# Designing a minibinder for a Roadblock/LAMTOR2 protein

A tyrosine sits on a helix near the N-terminus of the target, a Roadblock/LAMTOR2 domain-containing protein from Nitrososphaerota. A 92-residue minibinder is modelled against this region. All structures and binding effects here come from computation, not measurement.

Target sequence: MLLTPPQYIVLNKVCESILNVNKKICFAAVINERGRVLQSKDRMGIIDCMPTTKQDMFFMEYSLRQNMRKEFDDDFGDVRYTYTEREKETLFTFPLDNHLIIIACRSGVNPVSFSRKIISIIDQCKIKLDLEKNIDGRLEKQSGRWICK

Starting binder: SLEKIYEKAKSQPFNLKNVKEAVKEVVDYFESKGVIESKQAKQRKKDIDKLSPKEMKIFIRGFFNELLDMGFETKKEKITLQNMRDYFLSNL

A model of the two together, with the target as the first chain:
């Protein structure tokens, strides 16, 4: 689904806000269901230094894995976050509707407290995204409902 | 066509007004292809008019990248959209 100009601006603000949480954050990206990067900030140039094909594989793997995890949402509930601790970096993911936020931090960050901060930022942005969807006039909210006027 | 939109954009001075006009023509093109509904196209063009240069860069990156996920009738159309995205992002 194509987003509106205000919605793309909110996604960029998410990336900016995330980078301001901690200096150890190397990059933040928002990807869609197909692994396409919609917005990103790369403070250290870690991703930009990779060959394009390796970058594509990196983001595609995350999108595919997230789609596979959604198959169990009815059984275990929605994924709140994941992280993978590597020697140099800890990589976090956070679902946001049909998008996925990917964050790389240098090692040493407390993953639980860090994730709680990121979730707070995401929740604030989700409220703004829902408002922009209503203003666009495309959505009647379904269950629990507003009628879009 | 997308190629005509891109050639026109390149032939004009690079400024925010001309970029907005070109991006609105891209919206019209994808409306004509049924990718964007007419009511949505009208609202997006209004939103585009309000964008600052920084906001236009943010919008073009996201919007053009999502359009590139759509099916294209020809490889030339996809390449033209890629080139147009890169042209605007490098100069904004």
């Amino acid at each position: 689904m194509l987003l509106t100009p205000p919605q793309y601006i909110v996604l960029n603000k998410v990336c900016e806000s995330i980078l301001n949480v901690n200096k150890k954050i190397c990059f933040a990206a928002v990807i869609n269901e197909r692994g396409r990067v919609l917005q990103s900030k790369d403070r250290m140039g870690i991703i930009d230094c990779m060959p394009t094909t390796k970058q594509d594989m990196f983001f595609m793997e995350y999108s595919l894995r997230q789609n596979m995890r959604k198959e169990f949402d009815d059984d275990f509930g929605d994924v709140r976050y994941t992280y993978t601790e590597r020697e140099k970096e800890t990589l976090f993911t956070f679902p946001l509707d049909n998008h996925l936020i990917i964050i790389a931090c240098r090692s040493g960050v407390n993953p639980v407290s860090f994730s709680r901060k990121i979730i707070s930022i995401i929740d604030q942005c989700k409220i703004k995204l829902d408002l922009e969807k209503n203003i666009d006039g495309r959505l009647e909210k379904q269950s629990g409902r507003w009628i879009c006027k | 066509s997308l190629e005509k939109i891109y050639e026109k954009a390149k032939s004009q001075p690079f400024n925010l007004k001309n970029v907005k006009e070109a991006v609105k023509e891209v919206v019209d093109y994808f409306e004509s292809k049924g990718v964007i509904e007419s009511k949505q196209a009208k609202q997006r063009k209004k939103d585009i008019d309000k964008l600052s240069p920084k906001e236009m860069k943010i919008f073009i990156r996201g919007f053009f990248n999502e359009l590139l996920d759509m099916g294209f009738e020809t490889k030339k159309e996809k390449i033209t959209l890629q080139n147009m995205r890169d042209y605007f992002l490098s100069n904004l």

Each candidate adds one binder mutation to the best design so far.

## 1. F63K

Is F63K an upgrade?

Prediction: No, a large downgrade. F63, on binder helix 4, rests against target L2 and Y8, whereas lysine yields no reliable complex. This greasy patch probably tolerates charge poorly.

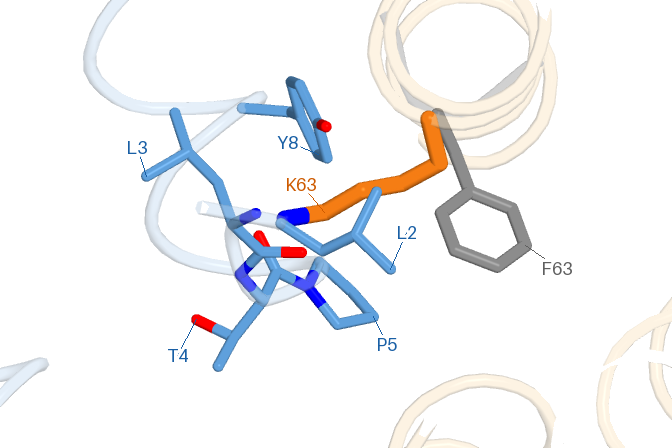
F63K near target L2 and Y8, overlaid on the earlier pose, with the old side chain gray, the new one orange and target residues blue. Each close-up shows one of several predicted models, with close polar atoms joined by dashes; the description keeps to bonds found in a majority of the models.

## 2. I58E

What happens to binding with I58E?

Prediction: It is roughly unchanged. On helix 4, isoleucine touches target Y8, I9 and N12. Glutamate keeps the backbone hydrogen bond to target Q39 and adds a bond to N12, perhaps offsetting lost packing and the nearby negative charge of target E16. I58 stays.

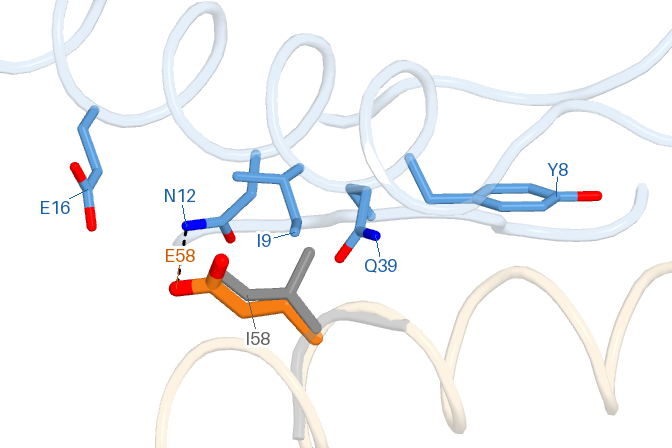
I58E with target Y8, I9, N12, E16 and Q39.

## 3. D69K

What does D69K do to affinity?

Prediction: It lowers it. D69, on helix 4, forms a salt bridge with target R36 and hydrogen bonds with N32 and R34. Lysine only grazes R36, and the binder shifts. Positive charge likely suits this arginine-rich loop poorly, so D69 stays.

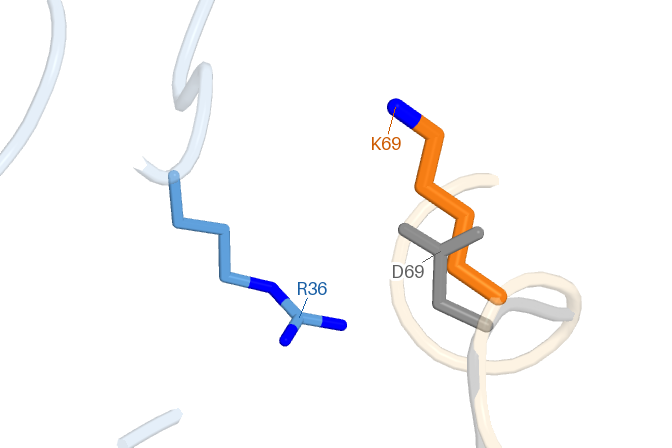
D69K beside target R36, with the old binder overlaid on the new pose.

## 4. N65D

Does N65D help or harm binding?

Prediction: Neither, really. Both residues lie against target R36 from helix 4, but aspartate loses asparagine's hydrogen bond to the target V37 backbone and forms no salt bridge. That bond seems dispensable. The mutation is set aside.

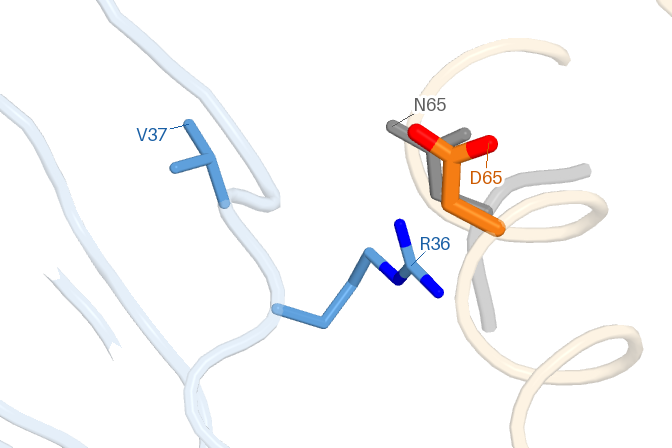
N65D with target R36 and V37.

## 5. E66Q

Is E66Q an upgrade?

Prediction: No, a downgrade. Glutamine preserves this helix 4 position's contacts with target L2, Y8 and L38, including the Y8 hydrogen bond, and adds a bond to the L3 backbone. Binder L51 loses target P5. The contacts offer no clear explanation, though the negative charge may matter. E66 stays.

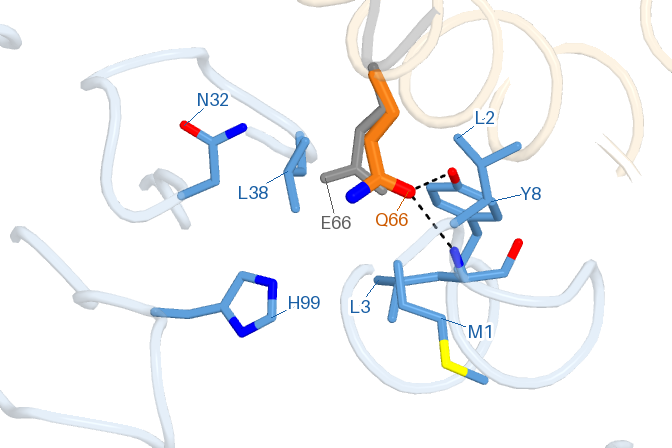
E66Q among target L2, L3, Y8, N32 and L38.

## 6. N65G

What happens to binding with N65G?

Prediction: It improves. Asparagine's contacts with target R36 and V37 give way to a hydrogen bond from glycine's backbone to R36. Removing the side chain may let helix 4 settle against the target loop. G65 joins the best design so far.

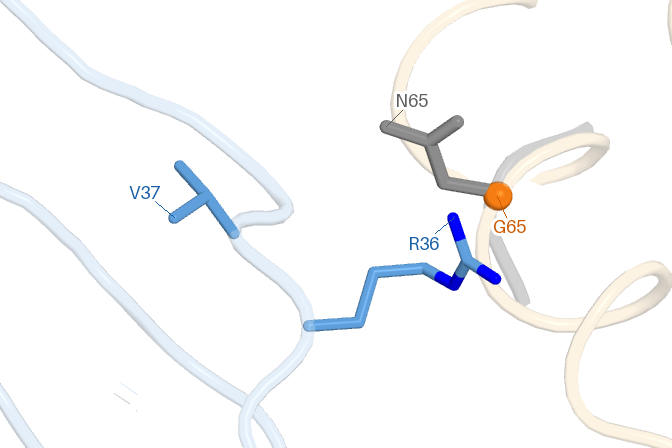
N65G with target R36 and V37.

## 7. E55R

What does E55R do to affinity?

Prediction: It leaves it about the same. Either side chain touches target I9 from helix 4, so charge appears unimportant here. Elsewhere, binder E66 trades target Y8 for N32, and binder L68 reaches target R36. E55 stays.

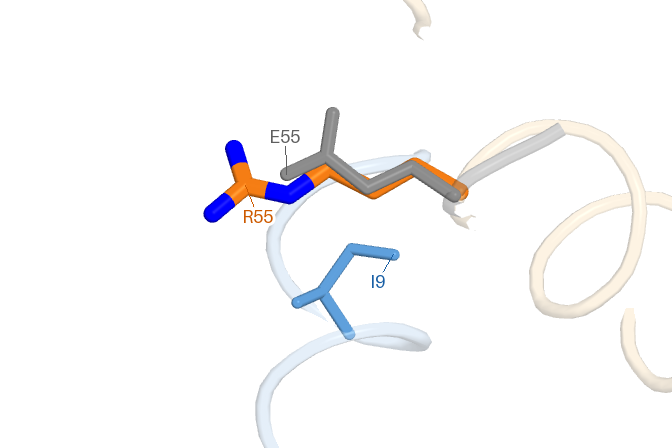
E55R beside target I9.

## 8. R44W

Does R44W help or harm binding?

Prediction: Neither, really. From helix 3, arginine hydrogen-bonds to the backbone of target L2 and L3. Tryptophan instead lies along target L2 through P5, while binder I36 and L51 lose contact. Packing plausibly compensates for the lost bonds. R44 stays.

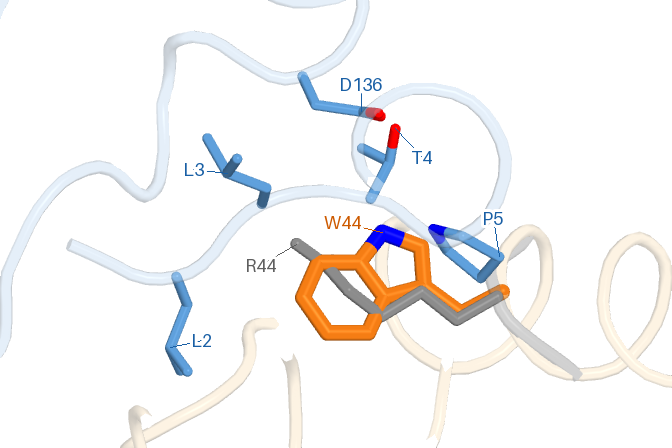
R44W along target L2, L3, T4 and P5, with the old binder overlaid on the new pose.

## 9. D47Y

Is D47Y an upgrade?

Prediction: Yes, an upgrade. Aspartate on helix 3 touches target P5 and P6. Tyrosine also reaches T4, L139 and W146, and the pose shifts. Its ring likely suits the prolines and spans a broader nonpolar surface, outweighing binder E66's lost bond to target Y8 and binder K78's approach to the like-charged target R36. Y47 is carried forward.

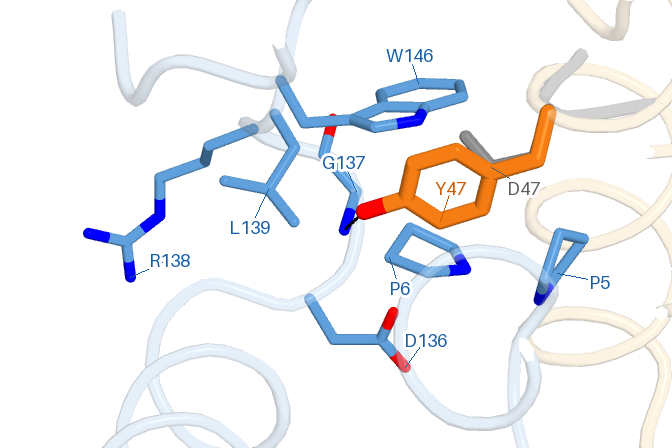
D47Y among target P5, P6, L139 and W146, with the old binder overlaid on the new pose.

## 10. L67M

What happens to binding with L67M?

Prediction: It weakens. This helix 4 position still touches target L2, but binder F63 and M70 lose L2, and binder L68 loses target R36. Branched leucine may organize the cluster better than flexible methionine. L67 stays.

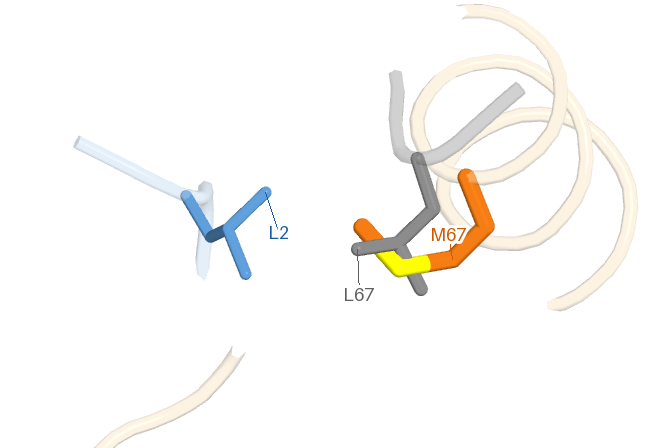
L67M beside target L2.

## 11. G62M

What does G62M do to affinity?

Prediction: It lowers it sharply. Glycine on helix 4 just skims target Y8, L38 and Q39, and methionine leaves no dependable binding pose. What looks like a gap probably has no room for so large a side chain. G62 stays.

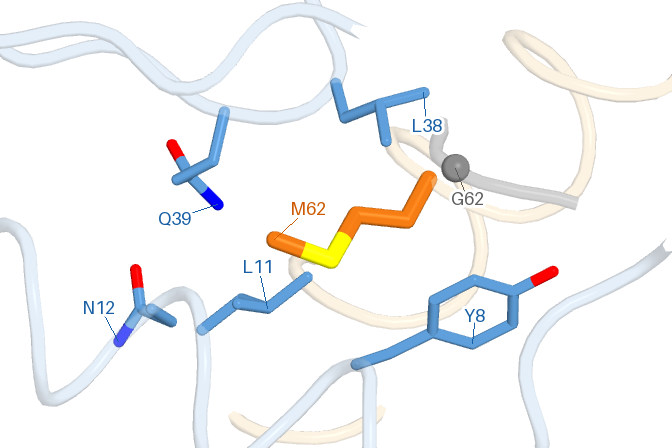
G62M near target Y8, L38 and Q39.

## 12. K50L

Does K50L help or harm binding?

Prediction: Neither, really. Lysine on helix 3 brushes target E140, K141 and W146, while leucine rests on W146. Extra packing at this edge apparently adds little, and K50 stays.

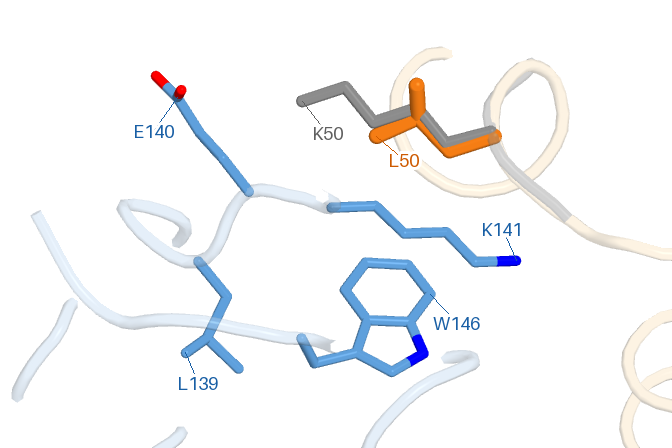
K50L near target E140, K141 and W146.

## 13. Y47V

Is Y47V an upgrade?

Prediction: No, a large downgrade. Valine retains tyrosine's contacts with target P5, P6 and W146 but loses T4 and L139. With aspartate also faring worse than tyrosine, reach and ring shape seem to matter beyond hydrophobicity alone. Y47 stays.

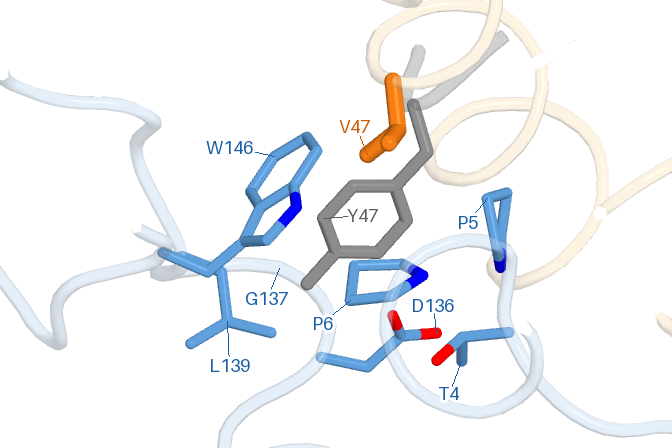
Y47V among target T4, P5, P6, L139 and W146.

## 14. F59Y

What happens to binding with F59Y?

Prediction: It gets much weaker. Both rings touch target T4, P5 and Y8 from helix 4, but the pose shifts with tyrosine. Despite new hydrogen bonds elsewhere, binder I36, R44 and F63 lose target L2, T4 and Y8, respectively. The added hydroxyl may not fit. F59 stays.

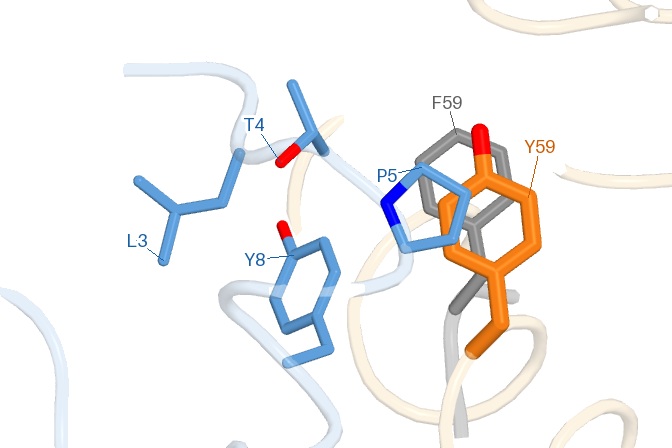
F59Y with target L3, T4, P5 and Y8.

## 15. E66D

What does E66D do to affinity?

Prediction: It raises it. Glutamate now touches target M1 and L38 and hydrogen-bonds to N32. Aspartate gives up M1 but bonds to both Y8 and N32. Since glutamine also bonded to Y8 yet fared worse, the gain likely reflects a shorter, better-placed charged group. D66 is carried forward.

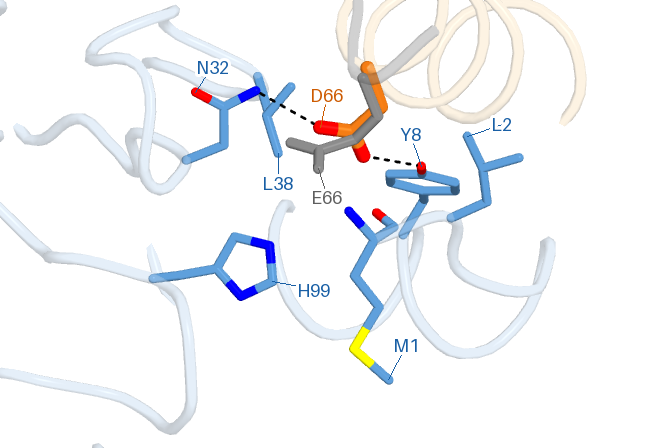
E66D among target M1, Y8, N32 and L38.

## 16. F63I

Does F63I help or harm binding?

Prediction: Neither, really. Isoleucine keeps phenylalanine's contact with target Y8 but loses L2, and binder Q43 and G65 lose contacts with target D136 and R36. Given lysine's result, nonpolar character seems more important here than a ring. F63 stays.

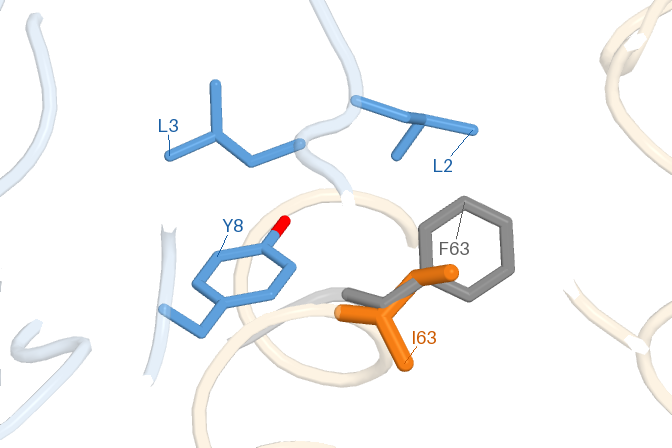
F63I with target L2, L3 and Y8.

## What this target wants

The overall best design combines N65G, D47Y and E66D. It is predicted to bind far better than the start, with a confidently modelled interface.

Final binder: SLEKIYEKAKSQPFNLKNVKEAVKEVVDYFESKGVIESKQAKQRKKYIDKLSPKEMKIFIRGFFGDLLDMGFETKKEKITLQNMRDYFLSNL

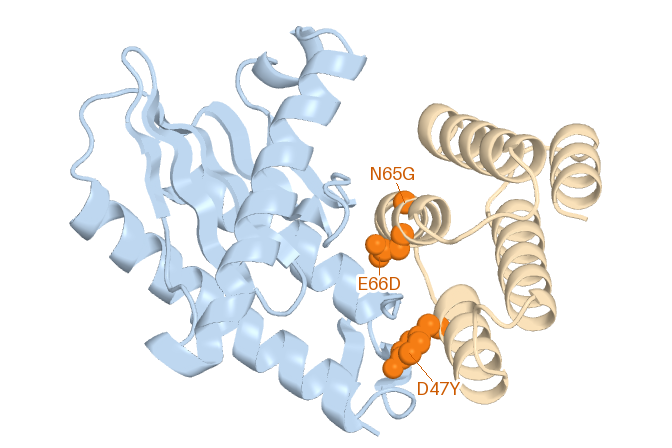
The final complex, with the target pale blue, the binder pale orange and side chains that differ from the start as orange spheres.

The predictions favor a nonpolar core around target L2, P5 and Y8, supplied by binder F59, L67 and either phenylalanine or isoleucine at 63. They favor tyrosine at binder 47, spanning the target's prolines, L139 and W146. On the polar side, they favor binder D66 bonding to target Y8 and N32, and binder D69 pairing with target R36. Glycine fares best of the residues tried at binder 62 and 65, while 44, 50, 55 and 58 each tolerate the substitution tested.

The modelled liabilities in the binder are lysine at 63 or 69, methionine at 62 or 67, an added hydroxyl at 59, neutral glutamine at 66 and a short side chain at 47.